# Residue edits in a minibinder against a DUF1573 domain-containing protein

The target is a DUF1573 domain-containing protein from Mycobacteriaceae.

Target sequence: MPSVEPYGTVPEAARISLTINGIPSHTVTAGGPPTEVEVTLCNDSAVAYPQVGVVLVLSHCSCAPGPLSIPTGSVERFDDAAASWIPVTPATAGTGMDFLAGYSNVRELPKGKTTTMRYRIALDASMTAGEGGVEAVAVTPEPLNQIGSAELSFAVVT

Starting binder sequence: MSLKEEVRSIVEENPDYQRKLVELAEEQLEKIEEYGEVDEDMKEFADEILDFLDNYPDKLMSPVNRYLKRVAKYIKYIYENQ

Computed backbone of the complex, before any changes:
Amino acid sequence: MPSVEPYGTVPEAARISLTINGIPSHTVTAGGPPTEVEVTLCNDSAVAYPQVGVVLVLSHCSCAPGPLSIPTGSVERFDDAAASWIPVTPATAGTGMDFLAGYSNVRELPKGKTTTMRYRIALDASMTAGEGGVEAVAVTPEPLNQIGSAELSFAVVT
Amino acid sequence: MSLKEEVRSIVEENPDYQRKLVELAEEQLEKIEEYGEVDEDMKEFADEILDFLDNYPDKLMSPVNRYLKRVAKYIKYIYENQ
């Protein structure tokens, strides 16, 4: 009898491509104004997805106080229907398990199609100079499986 | 049971192994915070985690992989510098 994981990953043929674009200076100022990034999902896989959700989090910062380099800051997503910015919670990828249920922007993603989502990020003023990053994860809602991910790194200045 | 053996048991037998590994890793961080040191059992735990991540990169969601890798490297850093 096969064991069924409550959530996991998918075979390579079912994985989609993600990209994160933005931060043209490749620099984020700690305590500075929010910086916009875009997450693009491209379903170049063998699977048509009736539902795909996305999470974007602050994934790391060498500049963060503490032993695990967990940054503090904020993430917002642009809700097209409300024409407004909505906070994403949690804004960081703490243990990794802590944000998976917080996916949003659920939509259909047929084979060969792309979709783009707008986010903006900010780092708290307590961050120091170093390297930081964001991670985007695409998931299916049920069962909850990761079907793709991407990272974007940047320099952190004060 | 050693932490090394516990990791093996979790990955081989537990369908919820990602959550269980995260919980075990958090327990080690709590011990480090409380006692301020890393023993050889804990260092071997970190080695086993890194070996699992190297051999089975597709068995963990990427944020969980990142967290476990950070914890394992932190433990080894303390062990080597204490």

Every structure, contact and change in binding described here is a computational model's prediction; none was observed in an experiment.

1. The first mutant was made from the starting design, which served as the reference, and carried one edit on helix 3 of the binder, R66->Y. It is expected to reduce affinity. In the reference, the binder's R66 packed against the target's S59 and formed salt bridges with the target's E135 and E151. Y66 made neither bridge and rested on the target's H60 instead, while the binder's V71 lost its packing on L68. The likely reason is charge: a neutral tyrosine cannot pair with two acidic residues as arginine does. The reference was unchanged.

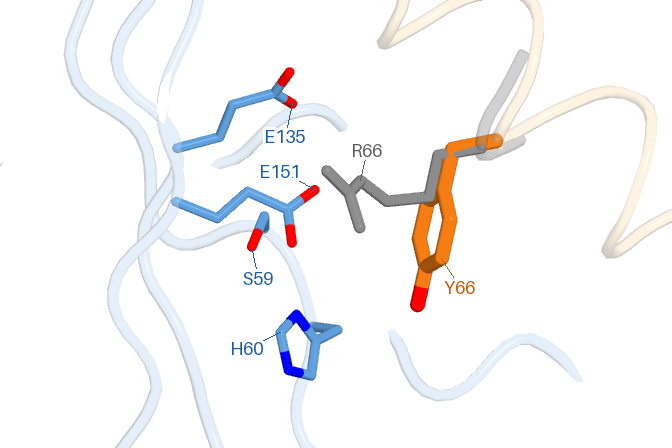
Close-up of R66->Y, with the old side chain in gray, the new one in orange and the target's S59, H60, E135 and E151 in blue. Here and below, any dashes link polar atoms that lie close in one sampled model; only those that persist from model to model count as bonds in the text.

2. The next mutant paired L60->T, in the loop before helix 3, with Y74->F, near the end of that helix. It scores far below the reference, which was kept. Before the edits, the binder's L60 only grazed the target's T9, and Y74 packed on the target's P67. Afterwards the model could not place the binder with confidence, so there are no reliable new contacts to read. The size of the drop is therefore unexplained, and it cannot be assigned to either edit.

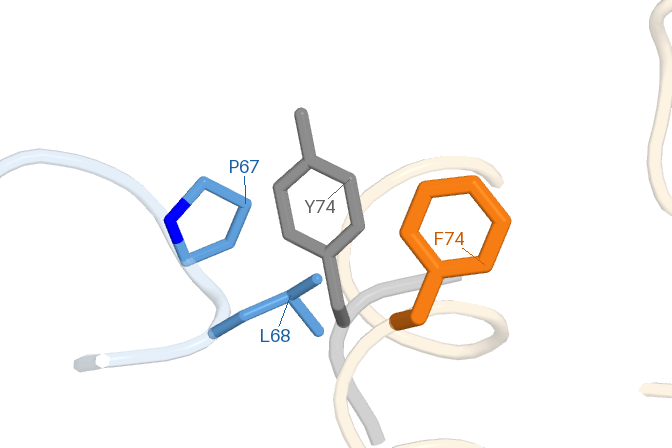
Close-up of Y74->F beside the target's P67 and L68.

3. R19->L on helix 1 and R70->M on helix 3 were made together. The modelled interface deteriorates, and the reference stayed in place. The binder's R19 had packed on the target's M97, whereas L19 held no lasting contact. R70 had used its side chain to hydrogen-bond to the backbone of S59 and L68 while packing on H60; M70 packed on L68 and T95. The binder also shifted: P63 gained M97 and R66 gained A93, but D58 lost its backbone hydrogen bond to T9, and M61 lost Y7 and L100. Methionine's inability to replace arginine's hydrogen bonds may have contributed, though the edits were not separated.

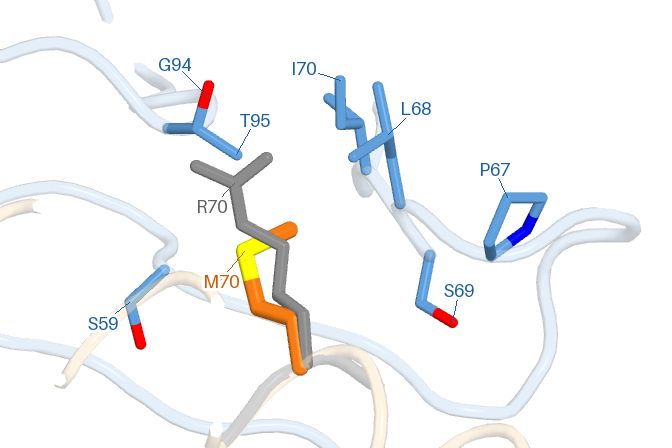
Close-up of R70->M, with the old binder laid onto the new pose, near the target's S59, H60's neighbor in the chain, and L68, S69 and T95.

4. M61->F, in the loop leading into helix 3, was combined with Y67->W on that helix. This mutant is expected to enhance affinity, and it became the reference. F61 kept the old residue's packing on the target's Y7, G8, L100 and Q146 but gave up M97. At position 67, tyrosine had packed on L68 and T95, while tryptophan packed on G94 and T95. Both new side chains are large and aromatic, but the contact lists show no net gain that would explain the improvement. Nor do they show which edit was responsible.

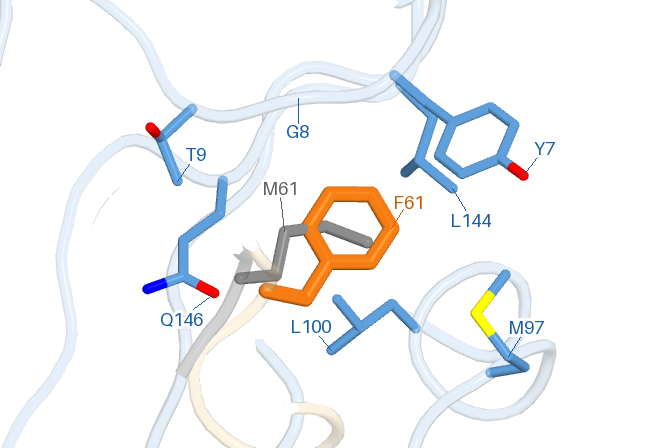
Close-up of M61->F among the target's Y7, G8, M97, L100 and Q146.

5. On helix 3 of the new reference, R70->H was joined by K73->E. The mutant scores below the reference, which was retained. R70 had hydrogen-bonded through its side chain to the backbone of the target's S59 and packed on H60 and L68. H70 kept only a side-chain hydrogen bond to the backbone of L68. Position 73 had no steady target contact before or after. Elsewhere, the binder's K59 gained a salt bridge with E5, and P63 gained packing on E135. Histidine is shorter than arginine, which may explain the lost contacts at position 70, but K73->E could also have mattered.

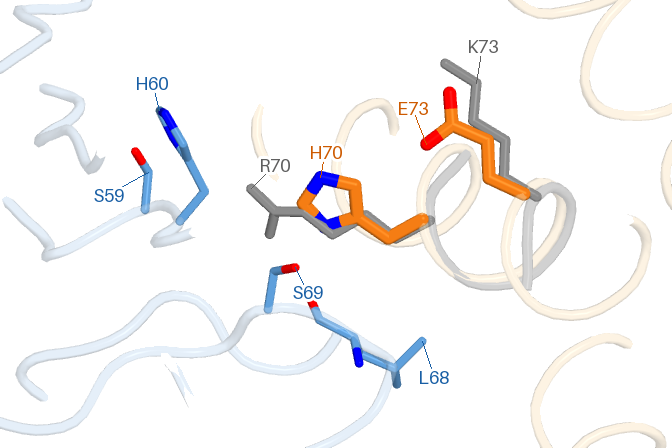
Close-up of R70->H and K73->E near the target's S59, H60, L68 and S69.

6. Q18->I on helix 1 and W67->H on helix 3 formed the next pair. The modelled interface deteriorates, so the reference did not change. The binder's Q18 had packed on the target's Y7 and M97; I18 kept only Y7. W67 had covered G94 and T95, and H67 kept only T95. Histidine's smaller ring offers less surface than tryptophan's, a plausible part of the loss, although the change at position 18 came with it.

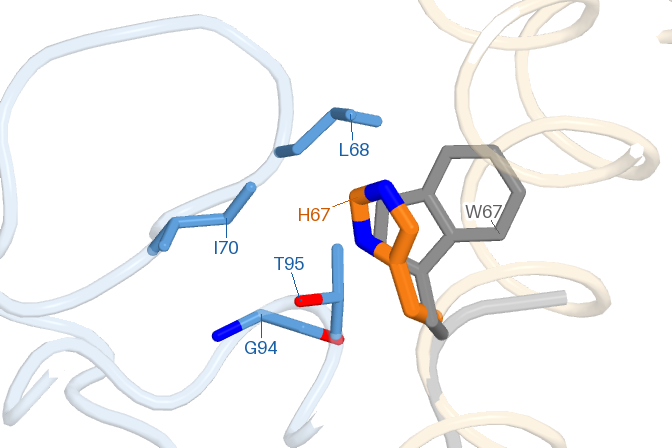
Close-up of W67->H near the target's L68, G94 and T95.

7. V22->A was a single edit on helix 1. It is expected to reduce affinity, and the reference was kept. The binder's V22 had packed on the target's T95 and M97, while A22 only brushed M97. Two contacts also disappeared at a distance: F61 no longer packed on Y7, and the side chain of S62 lost its hydrogen bond to Q146. The simplest inference is that alanine is too small to fill the space valine had occupied.

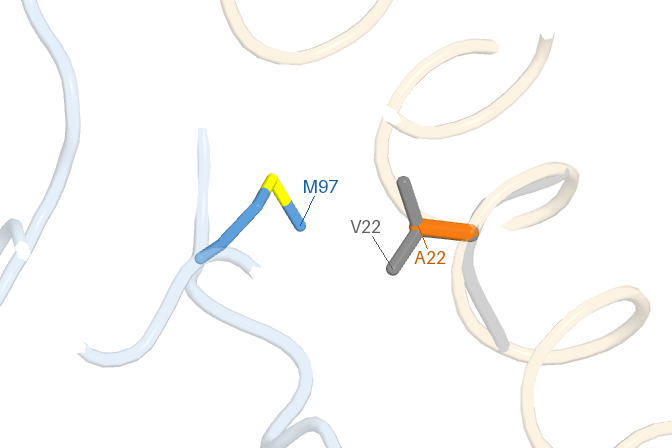
Close-up of V22->A, with the old binder laid onto the new pose, beside the target's M97.

8. Y56->T, in the loop after helix 2, was tested with R66->F on helix 3. The result scores far below the reference, which remained. The binder's Y56 had packed on the target's M1 and P2, and T56 had no steady partner. R66 again gave up its salt bridges with E135 and E151, with F66 packing on H60 instead. R70 also lost its side-chain hydrogen bond to the backbone of S59. The missing positive charge at position 66 probably contributed, but the loss of the aromatic ring at position 56 may have too.

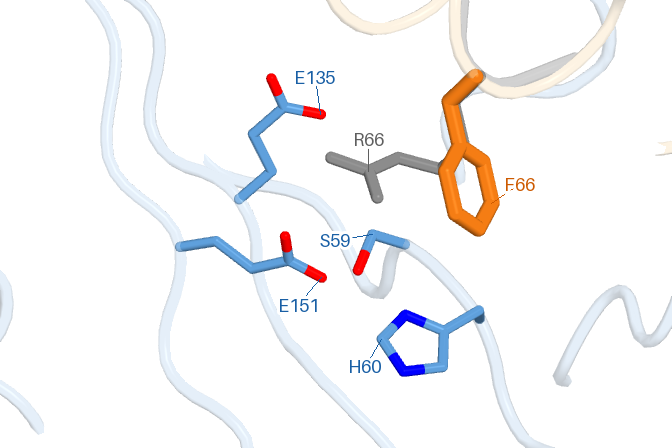
Close-up of R66->F near the target's S59, H60, E135 and E151.

9. V11->L on helix 1 accompanied W67->Y on helix 3. The predicted affinity was essentially unchanged, and the reference was not replaced. The binder's V11 had only skimmed the target's M1, P2 and S3, while L11 packed on P2. Y67 packed on L68 and T95, where W67 had packed on G94 and T95. One contact was exchanged for another at position 67, consistent with either aromatic side chain being tolerated there, unless V11->L masked a small cost.

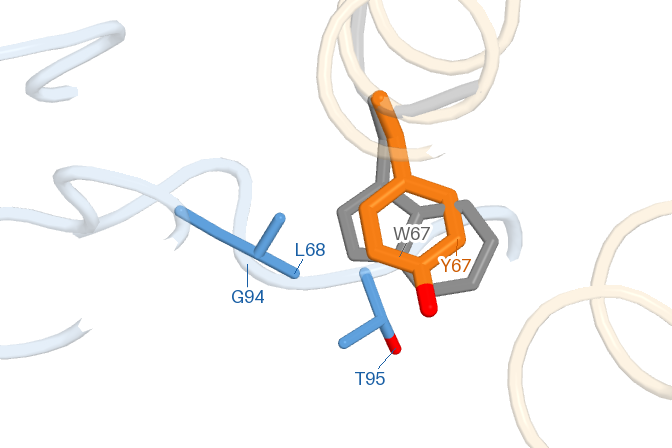
Close-up of W67->Y near the target's L68, G94 and T95.

10. F61->I, in the loop, was combined with W67->Y on helix 3. This mutant scores level with the reference, which was kept. The binder moved, and its contacts were redistributed. F61 had packed on the target's Y7, G8, L100 and Q146; I61 packed on F99, V139, L144 and Q146. Y67 packed on I70 and T95. Q18 exchanged M97 for L144, and P63 gained V57, but R19 lost M97 and D58 lost its salt bridge with R15. Both side chains at position 61 are hydrophobic, which may be why each found nonpolar partners.

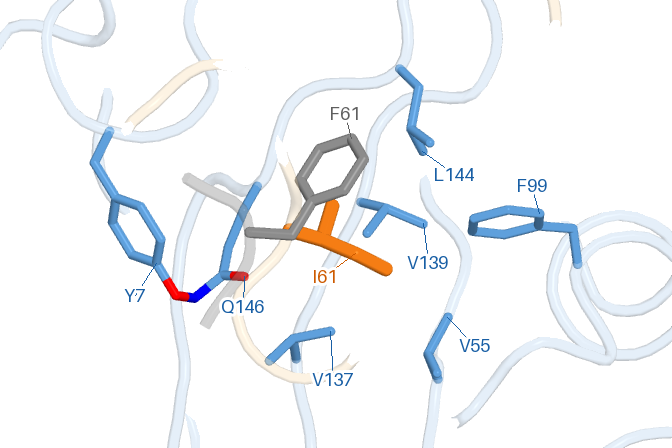
Close-up of F61->I among the target's Y7, F99, V139, L144 and Q146.

11. Two helix 1 edits, Y17->H and V22->F, were made at once. The modelled interface deteriorates severely, and the reference stood. In that reference, the binder's Y17 barely reached the target's E5, while V22 packed on T95 and M97. The mutant had no reliably predicted placement, so its new contacts cannot be interpreted. Phenylalanine is much bulkier than valine and may not fit at position 22, but the paired edit leaves that unproven.

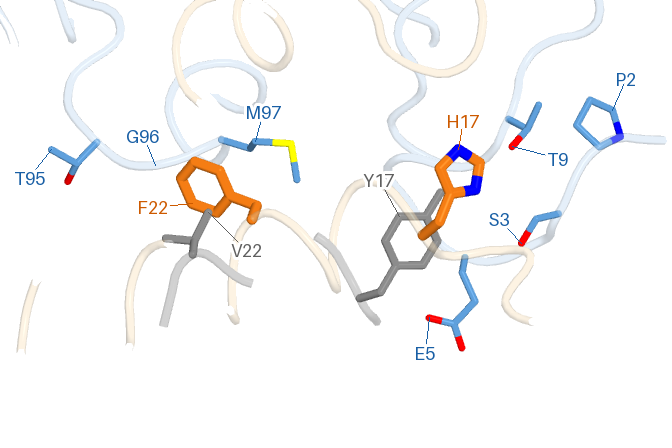
Close-up of Y17->H and V22->F near the target's E5, T95, G96 and M97.

12. V64->L and R66->N, two positions apart on helix 3, were introduced together. The mutant is expected to reduce affinity and was not carried forward. The binder's V64 had packed on the target's G96 and M97; L64 packed on M97 and F99. R66's salt bridges with E135 and E151 became hydrogen bonds from N66 to the same two residues, and P63 gained packing on E135. Asparagine is neutral, so it kept polar contacts without arginine's charge, a possible source of the loss.

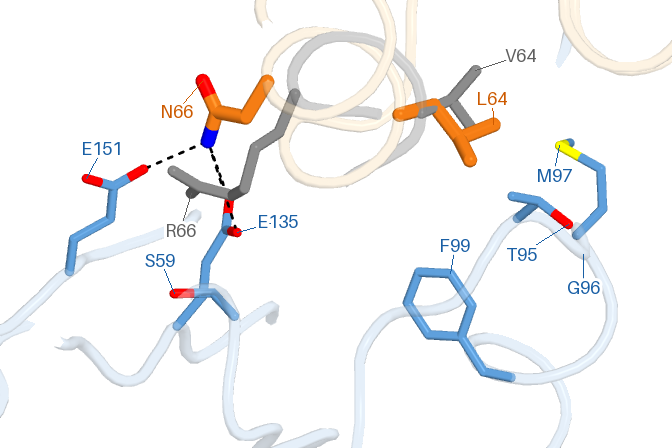
Close-up of V64->L and R66->N near the target's G96, M97, F99, E135 and E151.

13. R19->S on helix 1 was paired with R70->I on helix 3. The result scores below the reference, which was retained. The binder's R19 had packed on the target's M97 and formed a salt bridge with D98; S19 had no steady contact. I70 still packed on H60 and L68, but the side-chain hydrogen bond from R70 to the backbone of S59 was gone. The binder shifted, and V71 lost L68. Both edits removed positive charge and polar contacts, a reasonable but shared explanation.

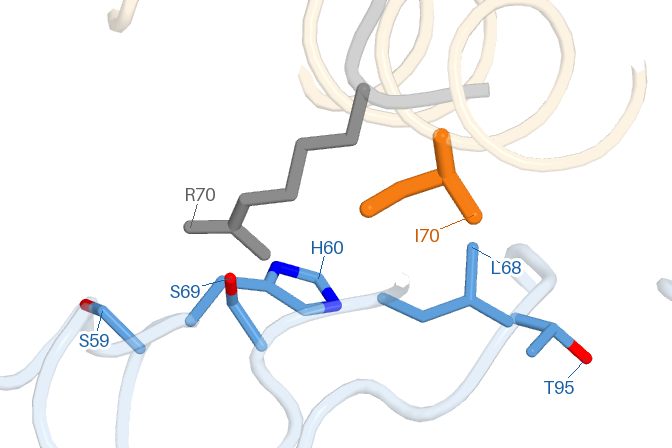
Close-up of R70->I near the target's S59, H60, L68 and S69.

14. P15->Y on helix 1 and S62->L at the start of helix 3 made up the next mutant. It is expected to enhance affinity and became the reference. The binder's P15 had barely met the target's V4 and E5, while Y15 packed on E5. S62 had used its side chain to hydrogen-bond to E135 and Q146; L62 instead packed on E135, S149 and A150, keeping the backbone hydrogen bond to Q146. R66 lost its salt bridge with E135, and R70 its hydrogen bond to the backbone of S59. Added packing from two larger side chains may have outweighed these losses, but the edits' shares are unknown.

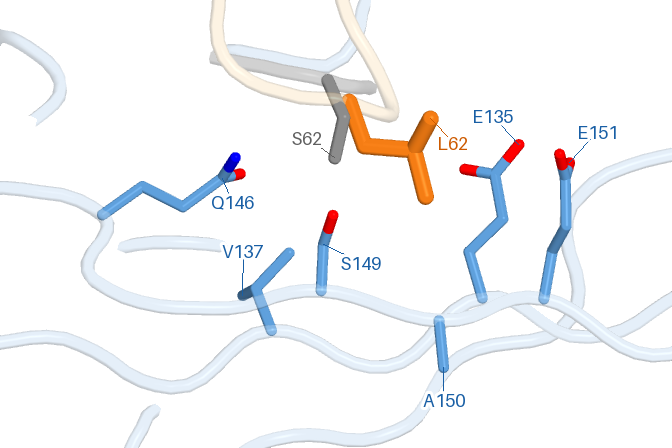
Close-up of S62->L near the target's E135, Q146, S149 and A150.

15. V64->L on helix 3 was then made alone on the new reference. The modelled interface improves greatly, and this mutant became the reference. L64 packed on the target's G96 and M97, just as V64 had. New contacts appeared on helix 1 of the binder: I10 packed on G8, while Y17 and L24 packed on P2. The larger leucine may fill the space beside M97 better, though the direct contacts do not show it. The same edit had appeared beside R66->N in a lower-scoring mutant, so the arginine's loss, or the different background, may have hidden its benefit.

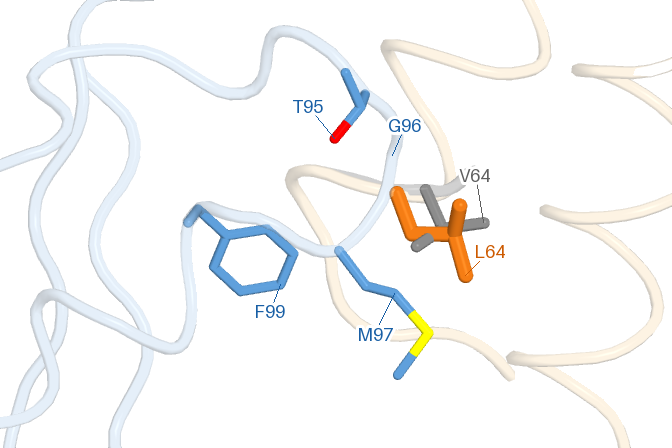
Close-up of V64->L near the target's T95, G96, M97 and F99.

16. Y15->P restored the starting residue at one position on helix 1. It scores far below the reference, which was kept. In that reference, the binder's Y15 packed on the target's M97; P15 merely grazed E5 and P6. The binder shifted, and I10 lost G8 while V11 lost P143 and N145. New contacts from D58 to R15, from F61 to Y7 and from R70's side chain to the backbone of S59 did not compensate. Losing tyrosine's large aromatic surface is the likely cause, and here no other edit confuses the comparison.

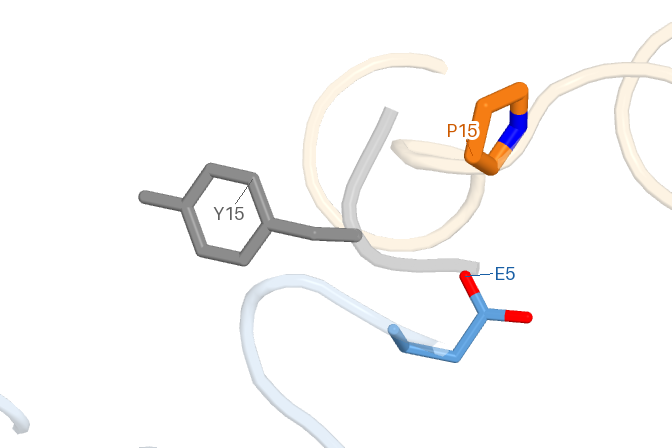
Close-up of Y15->P, with the old binder laid onto the new pose, beside the target's E5.

17. E12->K on helix 1 and D51->Y on helix 2 were tested together. The mutant is expected to reduce affinity sharply, so the reference remained. The binder's E12 had packed on the target's P143, but K12 had no steady contact. Position 51 lacked one both before and after. Elsewhere, R19 lost M97 and F61 lost L144. These few losses do not fully explain so large a drop, and neither edit can be blamed alone.

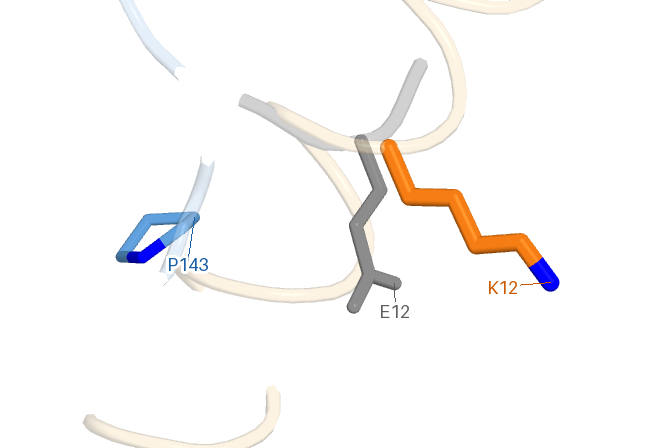
Close-up of E12->K beside the target's P143.

18. I49->V was a single edit on helix 2. The predicted affinity held steady, and the reference was not replaced. The binder's I49 had packed on the target's M1, a contact the shorter V49 did not keep. That contact therefore seems to contribute little in the model.

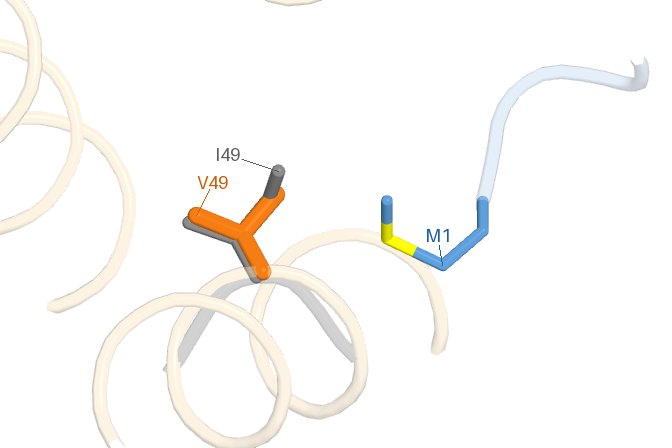
Close-up of I49->V beside the target's M1.

19. Y15->P on helix 1 was combined with R66->D on helix 3. The modelled interface deteriorates, and the reference was kept. P15 lost the packing on the target's M97 and only skimmed P6. R66 had packed on E135 and bridged to E151; D66 packed on H60 and placed its negative charge near that of E135. The binder shifted, and I10 and V11 lost the same contacts as in the mutant with Y15->P alone. Q18 gained a side-chain hydrogen bond to the backbone of Y7, D58 packed on R15, and F61 packed on Y7. Like charges should repel, yet this drop was smaller than that of Y15->P alone, which the contacts do not explain.

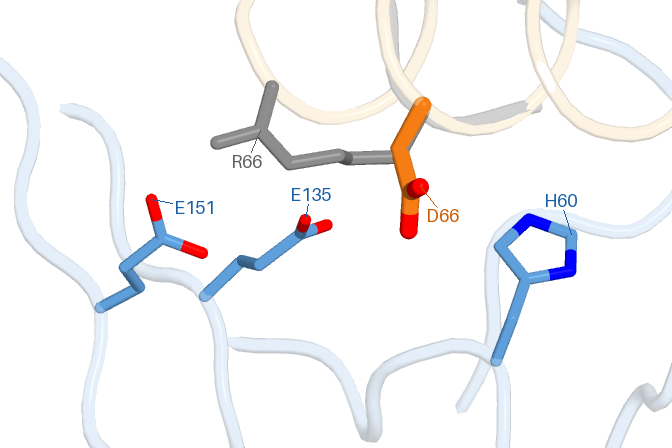
Close-up of R66->D near the target's H60, E135 and E151.

The best design overall was the mutant from paragraph 15, predicted to bind far better than the start. It differs from the starting design by P15->Y, M61->F, S62->L, V64->L and Y67->W.

Final binder sequence: MSLKEEVRSIVEENYDYQRKLVELAEEQLEKIEEYGEVDEDMKEFADEILDFLDNYPDKLFLPLNRWLKRVAKYIKYIYENQ

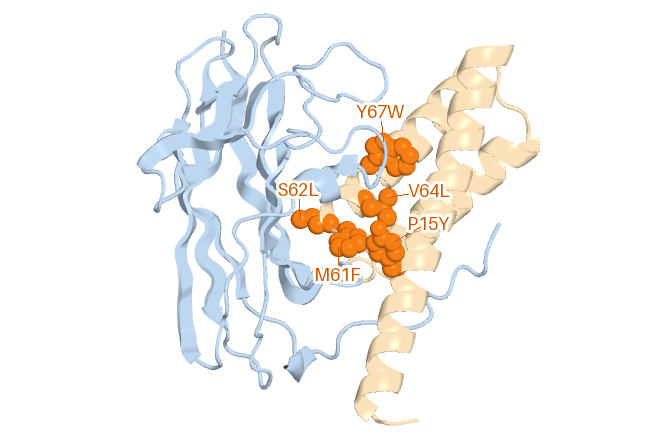
The whole final complex, with the target in pale blue, the binder in pale orange and the side chains that differ from the start shown as orange spheres.

What the predictions favor is a binder that closes around the target's M97 with well-sized nonpolar side chains and meets its acidic edge with positive charge. Around M97 and G96, leucine at position 64 and tyrosine at position 15 have the clearest support, each from a single edit. Valine suits position 22: alanine lost contacts and scored lower, while phenylalanine failed only alongside another edit. At position 61, a hydrophobic side chain is favored, with phenylalanine and isoleucine giving similar results in paired tests. Position 67, near G94 and T95, appears to accept tryptophan or tyrosine, while histidine fared worse with a second edit present. Leucine at position 62, facing E135, S149 and A150, belongs to an improved pair but was never tested alone.

Arginine is the favored choice at position 66, opposite E135 and E151. Tyrosine alone lowered the prediction, and phenylalanine, asparagine and aspartate appeared only in lower-scoring pairs. Arginine at position 70, near S59, H60 and L68, has similar but weaker support, because its replacements by methionine, histidine and isoleucine always came with another edit. The predictions advise against removing the charge at position 66, shrinking position 22 or returning proline to position 15. Caution is also sensible at positions 12, 17, 51, 56, 60 and 74, where paired edits fell far without revealing which was at fault. By contrast, the contact between position 49 and M1 looks dispensable.